Engineer: The target is a bacterial xylose isomerase-like TIM barrel domain-containing protein: MELTEDAGLLLTIENFSGKFSPFITSDDFFEAQREIPQLRLTYDNGNAACGENPVDSFKKCADYVVHAHFKDWDVINHQEEGFREMSDGRYYRPALIEEGNLDTAACWKAMKNYGYKDYVNIEYENNKYPADKAIKKVTEYLKIL
The starting design is a 74-residue minibinder: MKIKIKGPEVIKADEPMKEQVIKLKDILLKKVIEKMKPTEIEAEFIKDKNGNLWLKIRAKGDKEVEIWEPIILQ

Predicted starting complex, target first:
């Protein structure tokens, strides 16, 4: 009989977007995963976009994605109130999915084409809309993709 | 460069995947050091009230930054 101490447990980390974040891109993930075979990814399309093309990031990591966060950003090239500098040197503010600057349709289609079937957490950190209206707008948009 | 590690001693020996969690901390610290070249860096494992594990990295150089990474075992 062969037993392992990890008993099938997985270690999961989310890619993050801050200027000095140590873990943004698919390269960051695989560098760590080669050292930690049990490492899995919570894929966040918006955070990936701060370091590389988020569709490419998902496609490279897809076999290791066990949870997903999904969001959109307004993106500009200069400091402005409400915007935060990210790792690519650009400035980002939360936006409702579809209304920002990311190609969220391409990200969503890449996940569907792969056959991703686990949970997706819709992130909306803005108050432009009430939460129930924001979720409804996002859900209707994603259904037609 | 001064390196200070906090919290490793609060991860109990029986914590599942302790070795992998510590290795992940070391990988992330190395990346922050490479990107920022800090004069001081601290890492701390923190359990929240729900038992979720976080790695907090505080790095000081020309700027001071604080990075929080959730660590999930499933």
């Amino acid at each position: 009989m062969e037993l392992t101490e990890d008993a099938g447990l997985l270690l999961t980390i989310e890619n993050f977007s801050g200027k000095f974040s140590p873990f943004i891109t698919s390269d960051d993930f695989f560098e760590a995963q080669r050292e930690i075979p049990q490492l899995r990814l919570t894929y966040d399309n918006g955070n990936a976009a701060c370091g590389e093309n988020p569709v490419d990031s998902f496609k490279k990591c897809a076999d290791y994605v066990v949870h997903a966060h999904f969001k959109d950003w307004d993106v500009i090239n200069h400091q402005e109130e409400g915007f935060r500098e990210m790792s690519d040197g650009r400035y980002y503010r939360p936006a409702l999915i579809e209304e920002g600057n990311l190609d969220t349709a391409a990200c969503w289609k890449a996940m569907k084409n792969y056959g991703y079937k686990d949970y997706v957490n819709i992130e909306y950190e803005n108050n432009k809309y009430p939460a129930d209206k924001a979720i409804k707008k996002v859900t209707e948009y994603l259904k037609i993709l | 460069m001064k390196i200070k590690i906090k919290g490793p001693e609060v991860i109990k020996a029986d914590e599942p995947m302790k070795e992998q969690v510590i290795k992940l901390k070391d990988i992330l610290l190395k990346k922050v050091i490479e990107k920022m070249k800090p004069t001081e860096i601290e890492a701390e494992f923190i359990k929240d009230k729900n038992g979720n594990l976080w790695l907090k990295i505080r790095a000081k150089g020309d700027k001071e930054v604080e990075i929080w990474e959730p660590i999930i075992l499933q």
Where do they meet?

Analyst: The binder's first helix lies across a hydrophobic patch that includes target Leu9, Leu11, Ile13, Phe20, Pro22, Phe23 and Ile36, bordered by acidic Asp28, Glu31 and Glu35. The binder's tail forms backbone hydrogen bonds with target Leu10 and Thr12. All structures and outcomes here are computed, with each predicted complex judged at its interface, and none is measured.

Engineer: The first trial is W68Y, in the binder's fourth strand. What happens?

Analyst: It is predicted to be neutral. Both rings only graze target Phe16, so there seems little to lose in this pose. The starting design remains the running best.

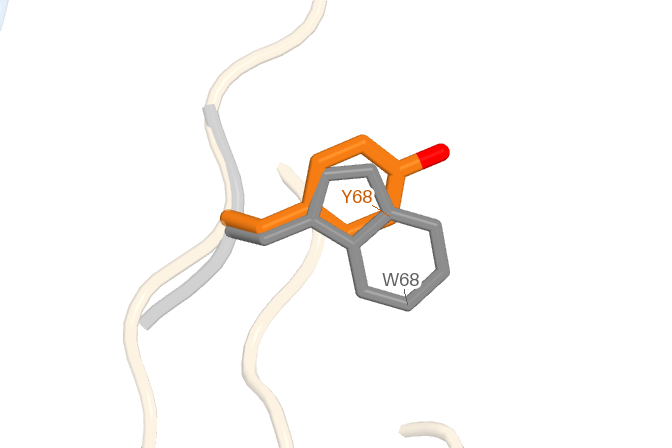
W68Y is shown with no target residue near enough to draw; close-ups colour the old side chain gray, the new one orange and target residues blue. Here and below, any dashes link polar atoms that lie close in one sampled model; the text follows the consensus of the predictions, so the two can differ.

Engineer: What about M17T, in the first helix?

Analyst: It ranks far worse. Met17 rests against target Leu9, Leu10, Leu11 and Gln38, whereas the threonine variant cannot be placed with confidence. A short, branched side chain probably cannot span that surface.

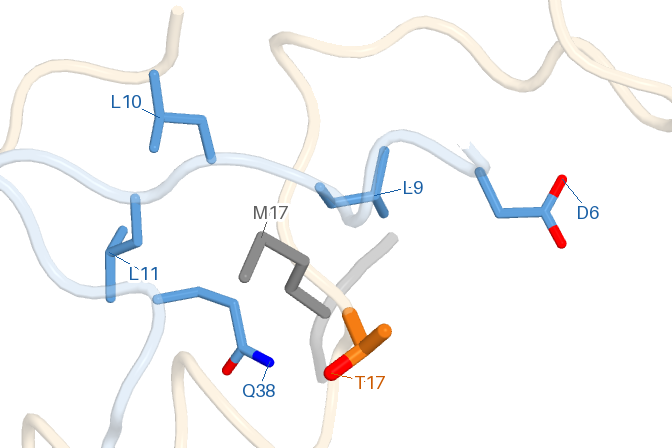
M17T is shown with target Leu9, Leu10, Leu11 and Gln38.

Engineer: And I27V, further along that helix?

Analyst: Predicted affinity is essentially unchanged. Valine keeps isoleucine's contacts with target Ala32 and Glu35 but loses Ile36, so the extra carbon appears dispensable. Ile27 stays.

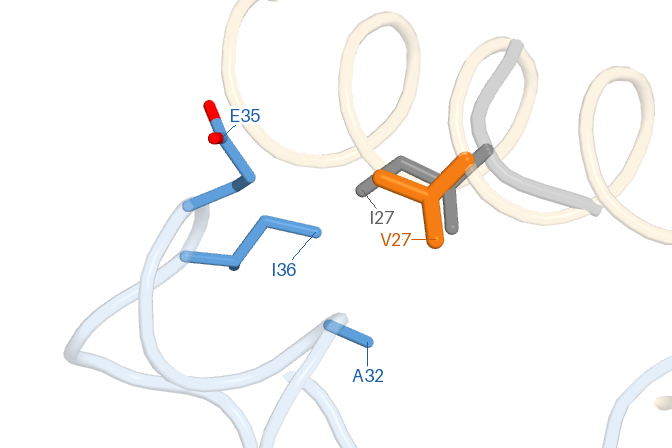
I27V is shown with target Ala32, Glu35 and Ile36.

Engineer: How does L24N fare, in the same helix?

Analyst: It is predicted to be strongly deleterious. Leu24 nestles among target Leu11, Ile13 and Ile36, and with asparagine no reliable pose emerges. Burying an amide among hydrocarbons likely costs hydrogen bonds to water without replacing them.

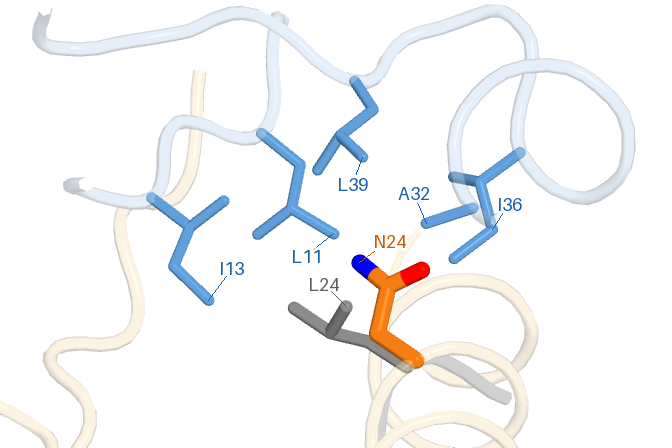
L24N, overlaid on the earlier pose, is shown with target Leu11, Ile13 and Ile36.

Engineer: What does L24E do?

Analyst: The modelled interface deteriorates sharply, and the binder's placement is uncertain. Glutamate would bring a charge into leucine's hydrophobic pocket, where shedding water should be costly.

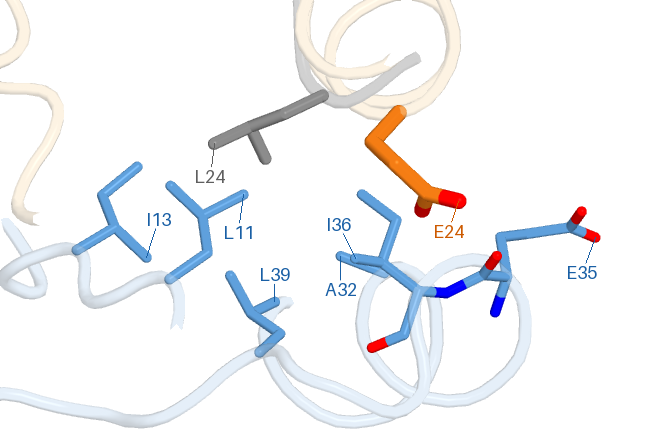
L24E, overlaid on the earlier pose, is shown with target Leu11, Ile13, Glu35 and Ile36.

Engineer: What about Q74R, at the end of the tail?

Analyst: It ranks about level and is not kept. Arginine loses glutamine's hydrogen bond to target Thr12 but retains the backbone bond to Leu10, suggesting that the side chain matters little here.

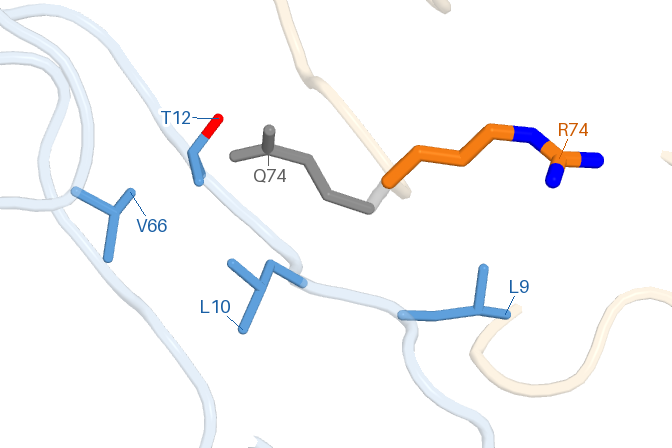
Q74R is shown with target Leu9, Leu10 and Thr12.

Engineer: Back in the helix, how does L24Q do?

Analyst: It comes out far behind in the prediction, without a dependable pose. Glutamine is uncharged and longer than asparagine, so polarity looks like the shared problem beside target Leu11, Ile13 and Ile36.

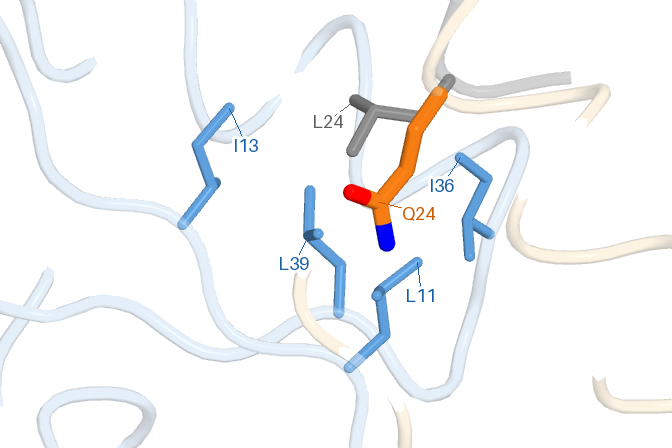
L24Q, overlaid on the earlier pose, is shown with target Leu11, Ile13, Ile36 and Leu39.

Engineer: And I72F, in the tail?

Analyst: The prediction is neutral. Phenylalanine preserves the backbone hydrogen bond to target Thr12 and adds packing against that residue, to no evident advantage. The starting design still stands.

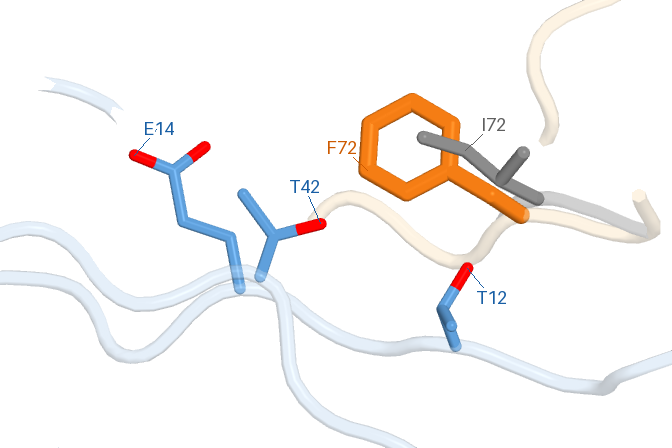
I72F is shown with target Thr12, Glu14 and Thr42.

Engineer: What follows from L28K, in the helix?

Analyst: Predicted affinity decreases greatly. Leu28 sits against target Ile13, Pro22 and Phe23, while the lysine variant has no trustworthy placement. Its charged tip presumably suits this nonpolar patch poorly.

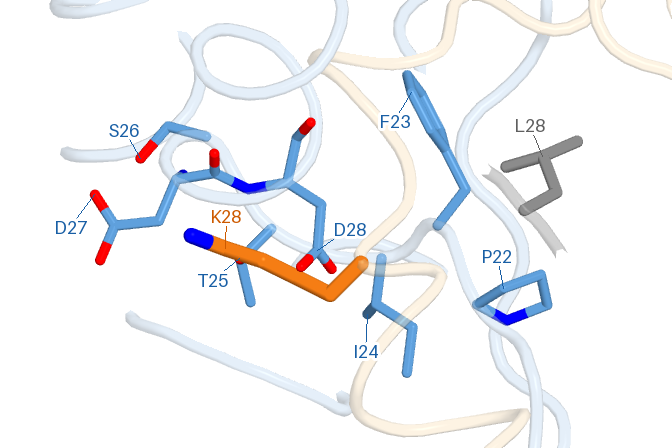
L28K, overlaid on the earlier pose, is shown with target Pro22, Phe23 and Asp28.

Engineer: How about I72R?

Analyst: It is predicted to be beneficial and becomes the running best. Arginine keeps the backbone bond and packs against target Thr12. Phenylalanine does that too, so these contacts do not explain the gain. Positive charge may suit nearby target Glu14, although no salt bridge appears.

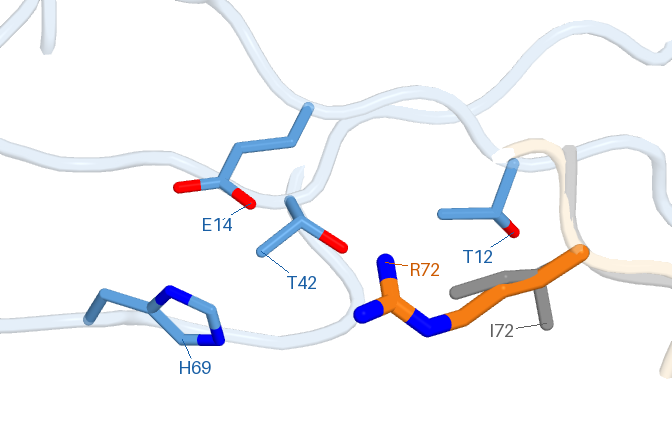
I72R is shown with target Thr12, Glu14, Thr42 and His69.

Engineer: From that design, what does R72N do?

Analyst: It ranks worse, so Arg72 stays. The backbone bond to target Thr12 survives, but the packing goes, despite new contacts between binder Gln74 and target His67. Arginine's length, charge or both may matter.

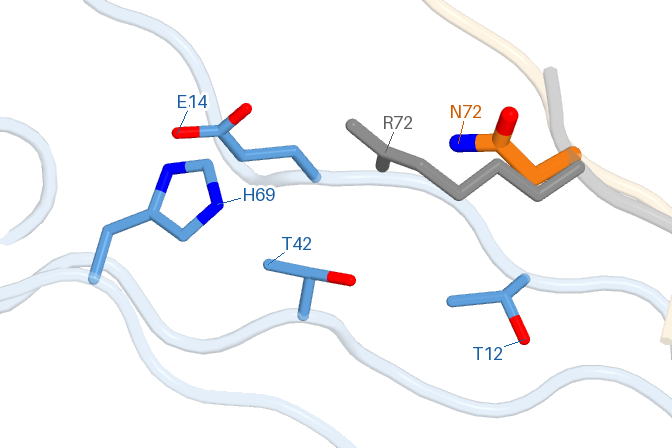
R72N is shown with target Thr12, Glu14, Thr42 and His69.

Engineer: What about E69K, in the loop after the fourth strand?

Analyst: The modelled interface improves, and Lys69 joins Arg72 in the running best. Glutamate only brushes target Ile13, Glu14 and Phe16, whereas lysine forms a salt bridge with Glu125. The pose also shifts, pairing binder Glu64 with target Lys19, so better charge matching at both places may contribute.

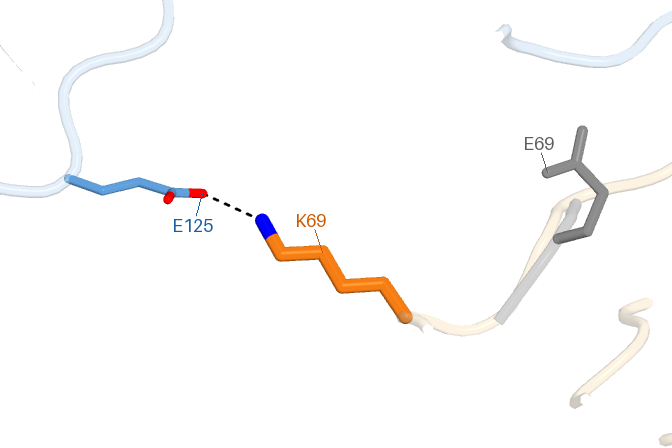
E69K is shown with target Glu125, with the old binder overlaid on the new pose.

Engineer: And M17Q on that background?

Analyst: It falls far behind in the prediction. Methionine touches target Leu9, Leu11 and Gln38, but glutamine keeps only Leu9, and the binder moves. Together with threonine, this suggests that the position needs both reach and nonpolar character.

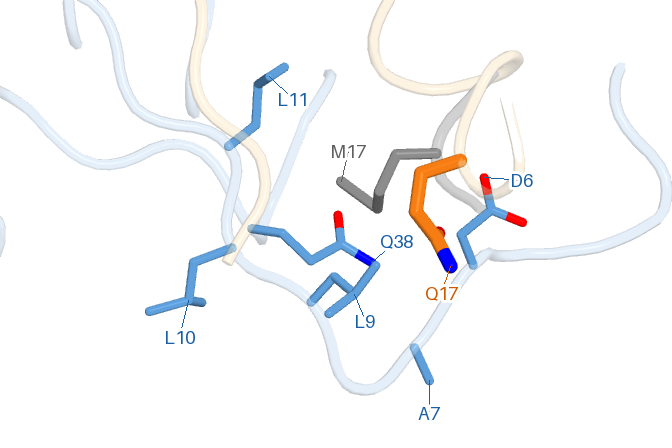
M17Q is shown with target Leu9, Leu10, Leu11 and Gln38.

Engineer: How does L24Q fare with Lys69 and Arg72 present?

Analyst: Again it ranks far worse, with no credible pose. The new charges apparently cannot compensate for losing leucine's packing against target Leu11, Ile13 and Ile36.

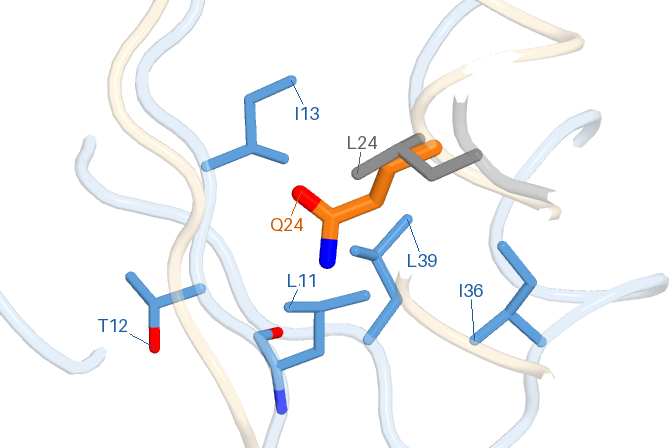
L24Q, overlaid on the earlier pose, is shown with target Leu11, Thr12, Ile13 and Ile36.

Engineer: What happens with Q20L, in the helix?

Analyst: Predicted affinity increases, and Leu20 is carried into the running best. Glutamine leans on target Ile36, while leucine lies against Leu9 and Gln38. It plausibly extends the hydrophobic face formed by binder Met17 and Leu24.

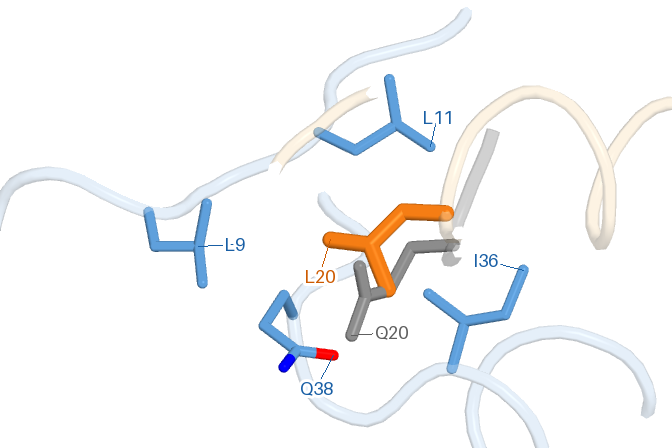
Q20L is shown with target Leu9, Leu11, Ile36 and Gln38.

Engineer: And L20S?

Analyst: That is predicted to be highly deleterious. Serine gives up leucine's packing and merely skims target Leu11, Ile36 and Gln38. The pose shifts, and binder Met17 loses target Leu9 and Leu11. Serine is probably too small and polar to support this end of the helix.

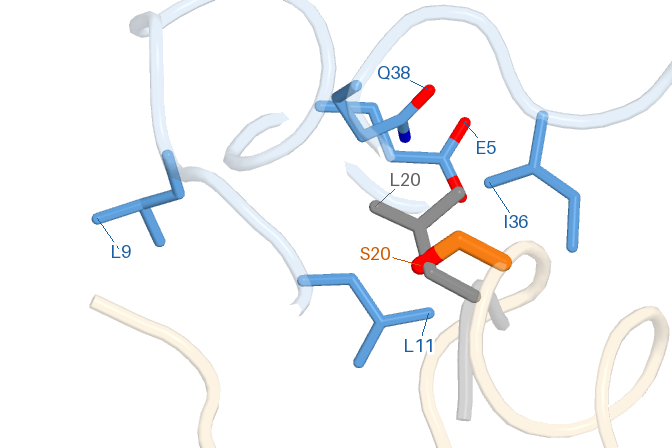
L20S is shown with target Leu9, Leu11, Ile36 and Gln38.

Engineer: What about L20N?

Analyst: The modelled interface deteriorates markedly, so Leu20 stays. Asparagine touches target Ile36 and hydrogen-bonds to Gln38, but leucine's contact with Leu9 goes. As the pose shifts, binder Met17 and Val21 leave target Leu11. The hydrogen bond seems a poor trade for that packing.

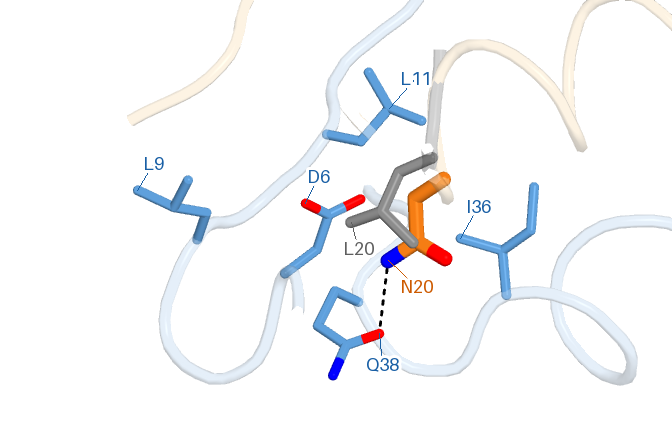
L20N is shown with target Leu9, Leu11, Ile36 and Gln38.

Engineer: How does K31H do, further along the helix?

Analyst: It comes out behind in the prediction and is not kept. Lysine packs against target Pro22 and forms salt bridges with Asp28 and Glu31. Histidine retains the packing and hydrogen-bonds to Glu31 and the Pro22 backbone, but being mostly uncharged, it probably matches the acidic pair less well.

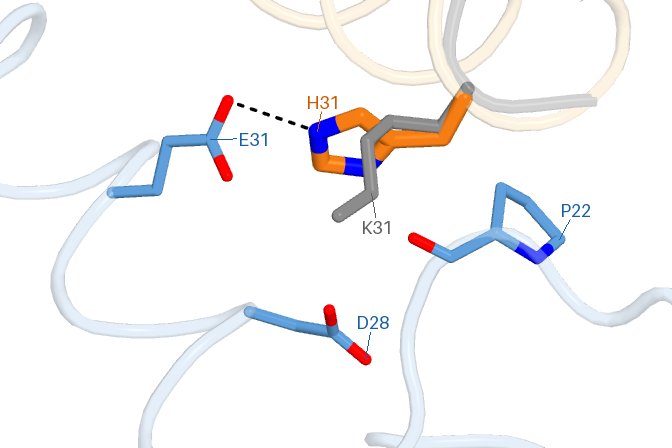
K31H is shown with target Pro22, Asp28 and Glu31.

Engineer: Which design is best overall?

Analyst: The one combining the substitutions Q20L, E69K and I72R, which ranks far better than the start and has a confidently predicted interface: MKIKIKGPEVIKADEPMKELVIKLKDILLKKVIEKMKPTEIEAEFIKDKNGNLWLKIRAKGDKEVEIWKPIRLQ

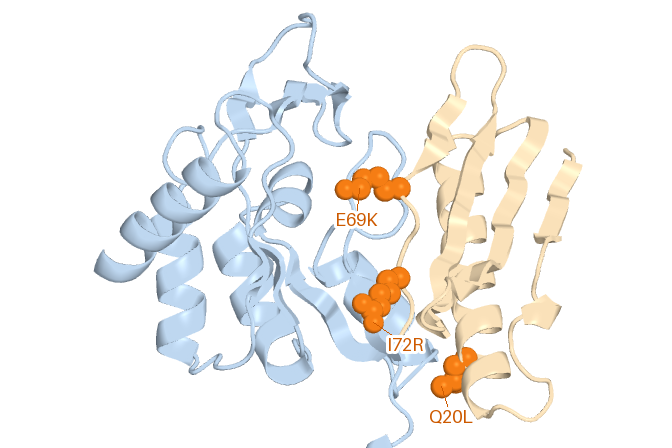
The final complex shows the target in pale blue and the binder in pale orange, with side chains that differ from the start as orange spheres.

Engineer: So what does this target want from a binder?

Analyst: The predictions favor a hydrophobic helix face, with binder Met17 and Leu20 over target Leu9, Leu24 among target Leu11, Ile13, Ile36 and Leu39, and Leu28 against target Pro22 and Phe23. Binder position 27 tolerates the smaller valine.

Around that core, they favor positive charge: binder Lys31 facing target Asp28 and Glu31, and binder Lys69 facing target Glu125. Arginine is preferred at binder position 72, though its role is unclear, since in the final model it is binder Gln74 that pairs with the backbone of target Thr12. Binder Trp68 ends up against target Phe16, Phe20 and Ser21, so its earlier tolerance of tyrosine may no longer hold.

They disfavor polar or charged replacements at binder positions 17, 24 and 28, short polar side chains at 20, and giving up the positive charge at 31, even in exchange for new hydrogen bonds.